The target was a YopX family protein from Streptococcus: MTIPKFRAWFKQGSKMVNVATIDFLEKEVKSHANVMYSFDEIELMQSTGLVDENGKEVFEGDIVKLFDKDLYVVEWSSQEASYKLIPVDKQWSDCYFSNYENITKIIEVIGNVWENQELVEED

The starting binder was a nanobody, numbered here sequentially along its chain: QVQLQESGGGLEQPGGSLRLSCATSGVDFDIFFMGWYRQAPGKQRELVATFFYNGRTEYADFVEGRFTISRDNAKNTVYLQMNGLRPEDTAVYYCHAFVRDLELRAIAQYWGQGTQVTVSS

Structure prediction before any mutation:
């Protein structure tokens, strides 16, 4: 049985934390350091359950490098019920995990949209 | 468009050797990886070997060191050297490429039409 993993971006503190508990009744999470955050203070992200070419776990909101230069953002698509890679260069098409074998073997996590906004800004 | 053409299949005796070739043709693409799959009648298609753009290779466990995948950079051709052939290796072998297609502006995959490998029992 694979237990899902989560991380949370604490907006006010600009800090990524690993989630230890999620309390849906009280609408808050607790980090492994026993710090509590309300849902309003965070952006909650789930692990895809996959690892990149270096064995690093891939989460929603991660920025990945494909073919050693092209950048994509990892996002869940509820319409397709699958994860997808959204290209930073909008002239390119989205790439869905379920449509490609071995795609996680050719991506490298290099950051995420919260800590590395400069990598996904086109302005 | 990218097109893949396999060759090198045929009939062989147990313990024999064959060399499969897969030539790519087309313009405006970069290859992320190429590889070989095989499918015996009534079985699922299975990965045999992969050659990645950075030179890394991977093999299925059943290969057991008998096959070697390689690339000829000058001809955009990938080879599968198959040694120590067994009757269980009998299948249609398909070339596969996973590419950055500049014309489509998409990540795409392409398949060849297959080449038959038969190892007599």
């Amino acid at each position: 049985m694979t237990i899902p993993k989560f991380r949370a971006w604490f907006k006010q503190g600009s800090k990524m934390v690993n989630v230890a508990t999620i309390d849906f009744l009280e609408k808050e999470v607790k980090s492994h350091a026993n710090v509590m955050y309300s849902f309003d203070e965070i952006e909650l992200m789930q692990s895809t359950g996959l690892v990149d070419e270096n064995g690093k776990e891939v989460f929603e909101g991660d920025i990945v490098k494909l073919f050693d230069k092209d950048l994509y953002v990892v996002e869940w698509s509820s319409q397709e019920a699958s994860y997808k890679l959204i290209p930073v260069d909008k002239q390119w098409s989205d790439c869905y995990f379920s449509n490609y074998e071995n795609i996680t073997k050719i991506i490298e996590v290099i950051g995420n949209v919260w800590e590395n906004q400069e990598l996904v800004e086109e302005d | 468009q990218v097109q893949l053409q396999e060759s090198g299949g045929g009939l062989e005796q147990p313990g024999g050797s064959l060399r499969l070739s897969c030539a790519t043709s087309g313009v405006d693409f970069d290859i992320f990886f190429m590889g070989w799959y095989r499918q015996a009648p009534g079985k699922q298609r299975e990965l045999v070997a992969t050659f990645f753009y950075n030179g890394r290779t991977e093999y299925a466990d059943f290969v057991e060191g008998r096959f070697t995948i390689s690339r000829d950079n000058a001809k955009n051709t990938v080879y599968l050297q198959m040694n120590g052939l067994r009757p269980e290796d009998t299948a249609v072998y398909y070339c596969h490429a996973f590419v950055r297609d500049l014309e489509l502006r998409a990540i795409a995959q392409y398949w060849g039409q297959g080449t038959q490998v038969t190892v007599s029992s």

All structures and binding outcomes below were predicted by computation, and none was measured.

Trial 1 made the mutation I107→R in the binder's CDR3, where the isoleucine had packed against the target's L66, Y72 and C95. The variant underperformed badly in silico and could not be placed on the target with confidence. A long, charged side chain was probably a poor match for this largely nonpolar patch. The starting design remained the running best.

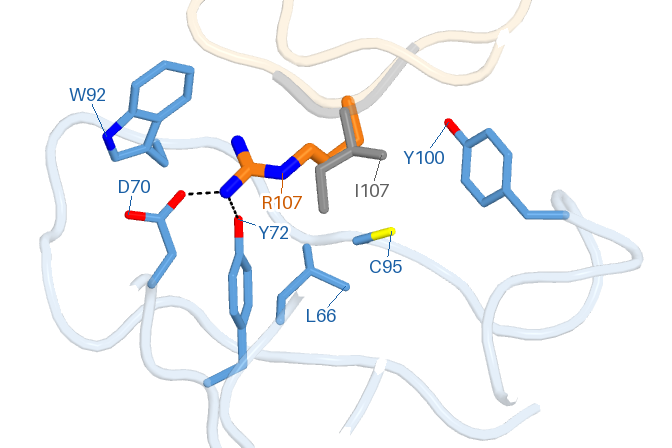
I107→R beside the target's L66, Y72, C95 and Y100, with the old side chain in gray, the new one in orange and target residues in blue. The close-ups each come from a single predicted structure, whose polar contacts are dashed; only those that persist from model to model count as bonds in the text.

Trial 2 tested F98→L, also in CDR3. The phenylalanine had rested on the target's helical residues I103 and I106. Predicted affinity was higher, and this design became the running best. Leucine kept both contacts and added the target's Y100, while the binder's R45 formed a salt bridge with the target's E101. A smaller, still hydrophobic side chain may have let the two surfaces settle together more closely.

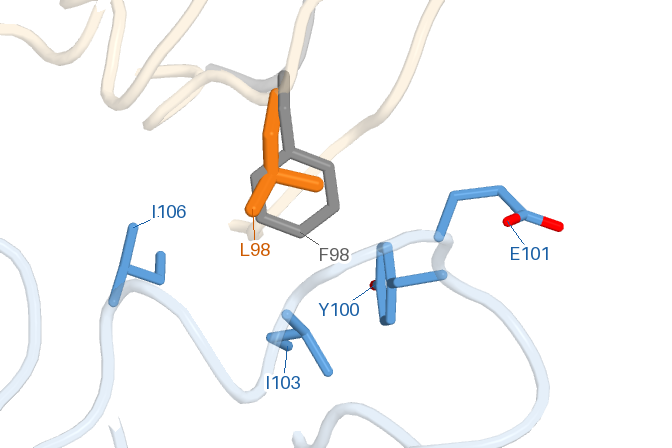
F98→L among the target's Y100, E101, I103 and I106.

Trial 3 combined I107→L and Q109→R in CDR3. In the running best, I107 packed on the target's L66, C95 and Y100, with a backbone hydrogen bond to Y100. Q109 lay against the same tyrosine and hydrogen-bonded to the target's backbone at N99 and E101. The pair was computed to be unfavorable and was dropped. Leucine preserved most of the isoleucine's contacts, but arginine only grazed the glutamine's partners, and the binder's L98 lost the target's I103 and I106. The missing hydrogen bonds were a plausible cause, although the two mutations could not be judged separately.

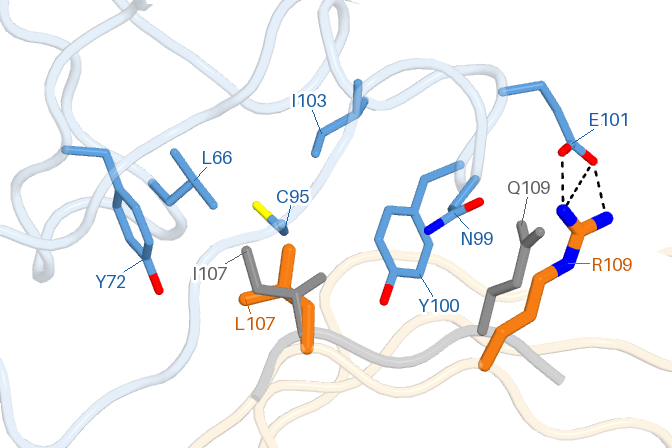
I107→L and Q109→R near the target's L66, C95, N99, Y100 and E101.

Trial 4 paired I107→L, at that same nonpolar patch, with R100→K in CDR3. The arginine had formed a salt bridge with the target's D70 and packed on W92, while sitting near the like-charged K69. Predicted affinity was essentially unchanged, so the running best stood. Lysine retained the salt bridge and the tryptophan contact, and leucine reproduced the isoleucine's interactions. Both substitutions seemed to preserve the chemistry that mattered.

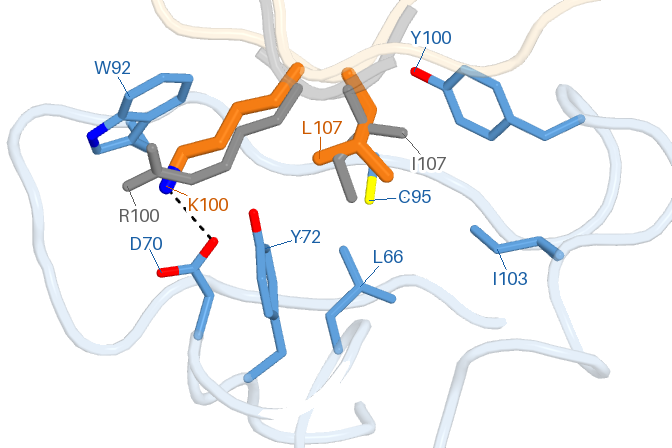
I107→L and R100→K with the target's L66, D70, W92, C95 and Y100.

Trial 5 joined I107→L to D30→E in CDR1. The aspartate had lain against the target's F67, and the isoleucine against L66, C95 and Y100. This variant outperformed the running best in silico and replaced it. Glutamate, longer by one methylene, made a salt bridge with the target's K69, and leucine extended its packing to I103. The binder's T50 also gained a hydrogen bond to the target's N102, and its N54 met F67. The new charge pair offered an attractive explanation, but this trial alone could not assign the credit.

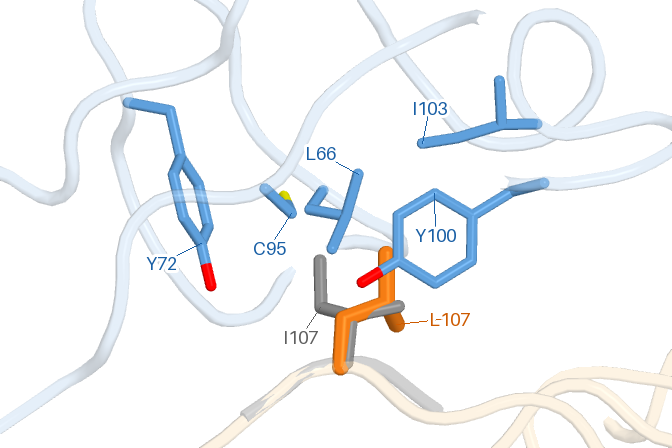
I107→L surrounded by the target's L66, Y72, C95, Y100 and I103.

Trial 6 made Y53→F in CDR2, removing the hydroxyl from a ring that only brushed the target's F67. The mutation was computed to be neutral and was not kept. Phenylalanine made equally light contact, suggesting that the hydroxyl had contributed little.

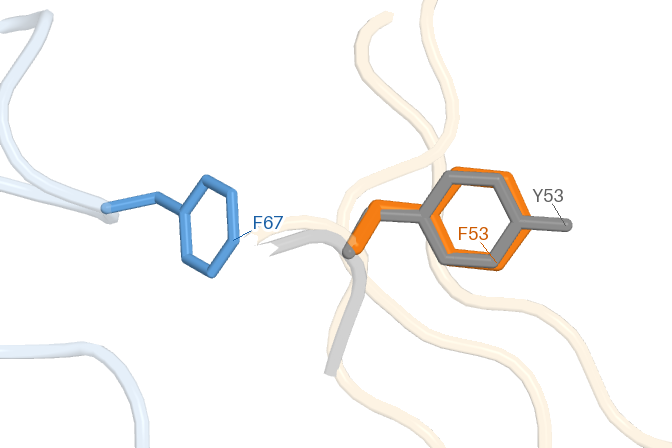
Y53→F next to the target's F67.

Trial 7 tested R56→K in CDR2, where the arginine had hydrogen-bonded to the backbone of the target's K105. Predicted affinity was lower, and arginine stayed. Lysine found no stable partner, and the salt bridge between the binder's R45 and the target's E101 also disappeared. Positive charge alone was evidently insufficient; the bond probably needed the reach and multiple donors of arginine's guanidinium group.

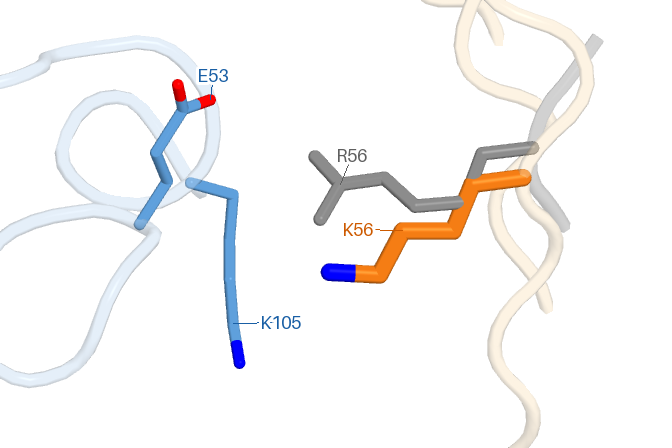
R56→K with the target's E53 and K105.

Trial 8 introduced F52→V in CDR2 and L104→S in CDR3. The phenylalanine had packed against the target's F67, K105 and I106, whereas the leucine had scarcely reached S93. The combination was computed to be strongly unfavorable and was discarded. Serine remained just as peripheral, but valine had no lasting contact, and the binder's neighboring T50, N54 and R56 lost their interactions too. Removing the large ring was the likelier cause, since it may have seated much of CDR2, though neither mutation was tested alone.

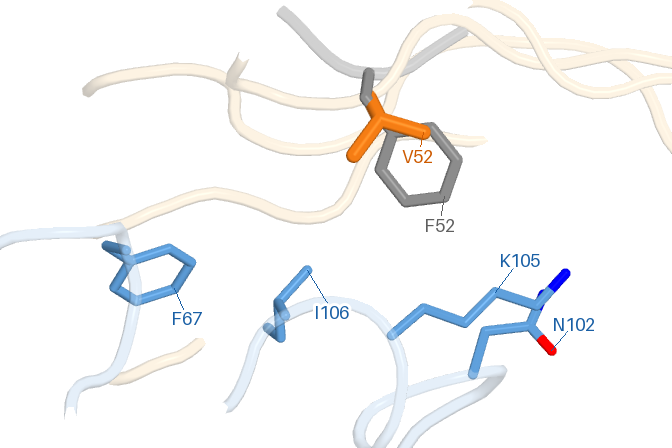
F52→V facing the target's F67, N102, K105 and I106.

Trial 9 changed adjacent CDR3 residues with L107→V and A108→L. L107 had packed on the target's L66, C95, Y100 and I103, and A108 had made only glancing contact with Y100. Predicted affinity was higher, and both mutations entered the running best. Valine gave up the target's L66 and I103 but kept C95, Y100 and the backbone hydrogen bond, while the binder's L98 regained I103. The new leucine still hardly touched the target. The contacts did not clearly explain the gain, which may have come from a better-fitting loop.

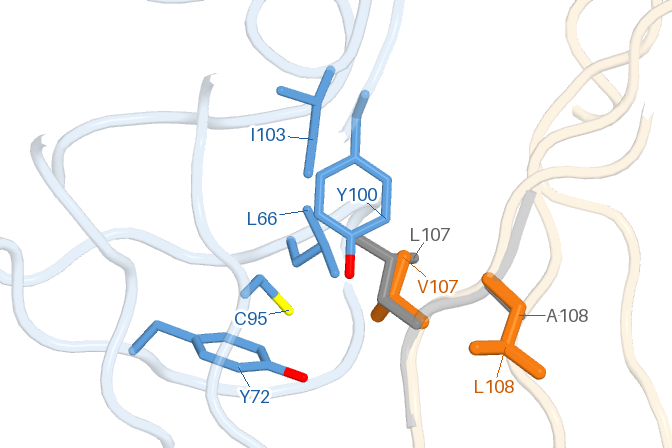
L107→V and A108→L near the target's L66, C95, Y100 and I103.

Trial 10 made the reversion E30→D, shortening the CDR1 side chain that formed a salt bridge with the target's K69. It underperformed in silico, so glutamate was retained. Aspartate carried the same charge but barely reached the lysine. This single mutation showed that the model preferred the longer acid, most likely for its salt bridge, and supported a role for D30→E in trial 5.

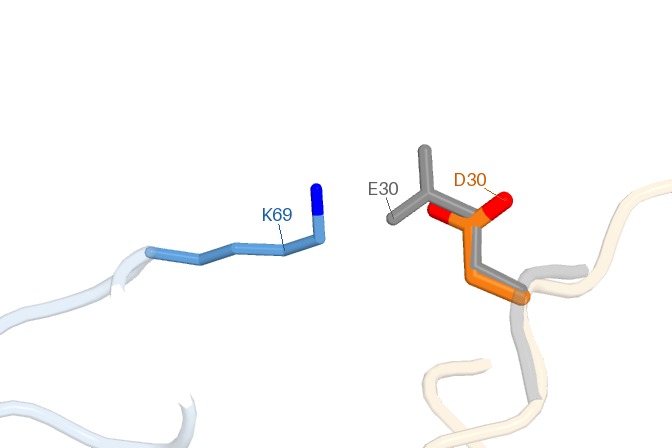
E30→D opposite the target's K69.

Trial 11 brought together N54→I in CDR2 and L98→R in CDR3. The asparagine had rested on the target's F67, and the leucine among Y100, I103 and I106. Predicted affinity was far lower, and the variant was set aside. The prediction gave no reliable binding arrangement from which to read contacts. Forcing a charge into a hydrophobic cluster was a likely reason, although N54→I may have contributed.

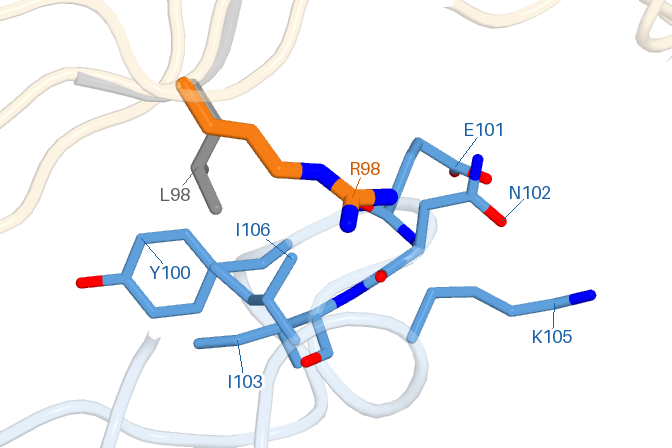
L98→R, with the variant laid onto the earlier design's pose, near the target's Y100, I103 and I106.

Trial 12 tested the reversion L108→A at a CDR3 residue that only skimmed the target's Y100. The change was computed to be unfavorable, and leucine was kept. Alanine skimmed the tyrosine too, while the hydrogen bond to the target's N102 passed from the binder's T50 to its Y37. Direct contacts thus explained little. The larger side chain may have helped shape the loop, and it probably supplied some of the gain in trial 9.

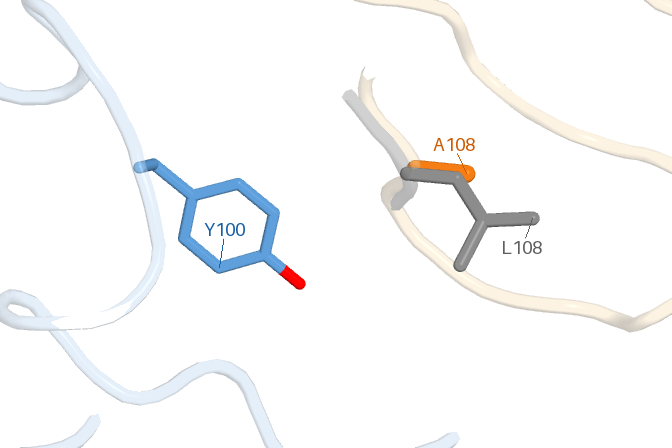
L108→A beside the target's Y100.

Trial 13 combined E58→D in CDR2 with V107→L in CDR3. The glutamate had formed a salt bridge with the target's K105, and the valine had packed on C95 and Y100. This design underperformed the running best in silico and was not adopted. Aspartate maintained the salt bridge, and leucine picked up the target's I103 as the binder's L98 lost it. The two leucines may have competed for space, or the shorter acid may have made a poorer bridge.

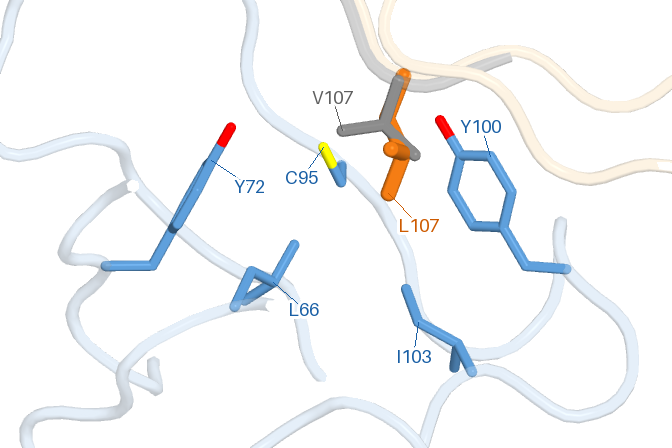
V107→L among the target's L66, Y72, C95, Y100 and I103.

Trial 14 paired E30→D with Q109→E. E30 had bridged to the target's K69, while Q109 had packed on Y100 and hydrogen-bonded to the backbone of N99 and E101. Predicted affinity was lower, leaving the running best in place. Aspartate lay against the target's F67 with no salt bridge. The new glutamate, lacking glutamine's amide donor, lost the bond to the target's N99 but kept its other contacts. Since E30→D had already been unfavorable alone, the effect of Q109→E remained uncertain.

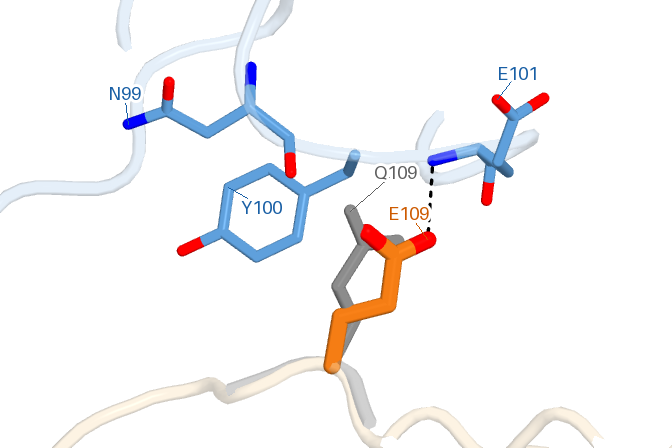
Q109→E alongside the target's N99, Y100 and E101.

Trial 15 made R105→Q and L108→R in CDR3. The arginine had packed on the target's Q91 and W92, hydrogen-bonded to Q91 and paired backbone to backbone with S93; the leucine had lightly touched Y100. The variant performed about equally in silico and was not carried forward. Glutamine reproduced all of the arginine's interactions, suggesting that they needed no charge. R108 stayed at the margin, so the apparent preference over alanine there may have reflected size more than hydrophobicity.

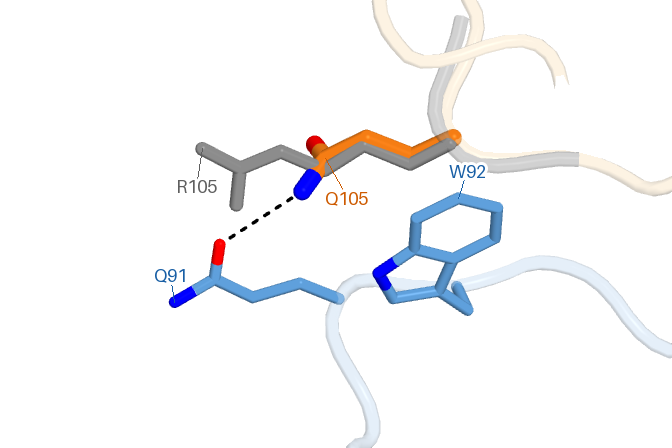
R105→Q beside the target's Q91 and W92.

Trial 16 tested F32→R in CDR1 with E58→T in CDR2. The phenylalanine had nestled against the target's L66, F67 and I106, and the glutamate had paired with K105. The mutations were computed to be unfavorable together and were rejected. Arginine kept the target's F67 and gained a salt bridge with D70, but lost L66 and I106 and approached the like-charged K69, whose bridge to the binder's E30 disappeared. Threonine made no consistent contact. The new interactions apparently did not repay the lost packing and charge pairs, though each mutation's share was unknown.

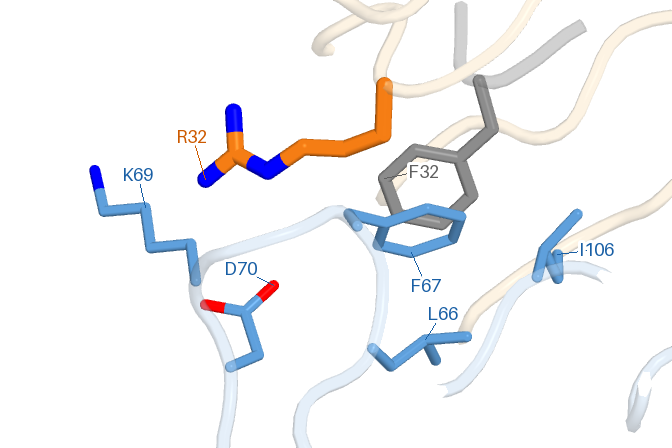
F32→R near the target's L66, F67, K69, D70 and I106.

The best design overall came from trial 9 and differed from the start by D30→E, F98→L, I107→V and A108→L. It far outperformed the starting nanobody in silico, and its interface was predicted with confidence.

Its sequence was: QVQLQESGGGLEQPGGSLRLSCATSGVDFEIFFMGWYRQAPGKQRELVATFFYNGRTEYADFVEGRFTISRDNAKNTVYLQMNGLRPEDTAVYYCHALVRDLELRAVLQYWGQGTQVTVSS

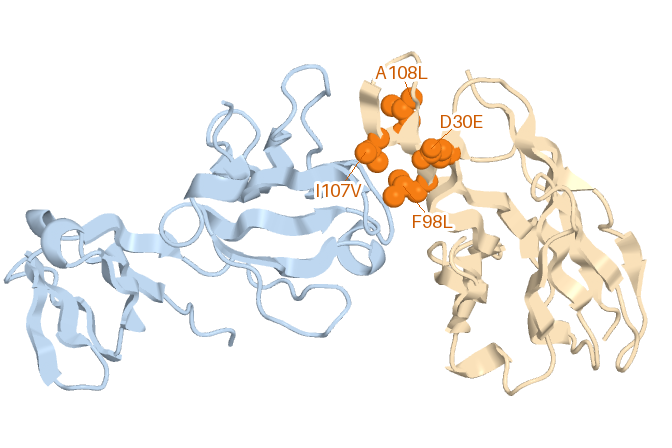
The whole final complex, with the target in pale blue, the binder in pale orange and side chains that differ from the start as orange spheres.

The predictions favored a binder that covered the target's L66, F67, C95, Y100, I103 and I106 with nonpolar side chains: aromatic rings at binder positions 32 and 52, leucine rather than phenylalanine at 98, and a branched aliphatic residue at 107, valine in the best design. Around this core, they favored glutamate at binder position 30 to reach the target's K69 and arginine at 56 to bond with the backbone of K105. Less directly, they supported the binder's E58 opposite the target's K105, a positive residue at 100 opposite D70, and Q109 against the backbone of N99 and E101. Binder position 108 appeared to want something larger than alanine, while 53 tolerated phenylalanine and 105 seemed to accept glutamine.

The changes to avoid, by these predictions, were arginine at binder position 107 and shorter side chains at 30 or 56, even with the charge preserved. On the evidence of paired mutations, so were arginine at 32, 98 or 109 and the loss of the ring at 52.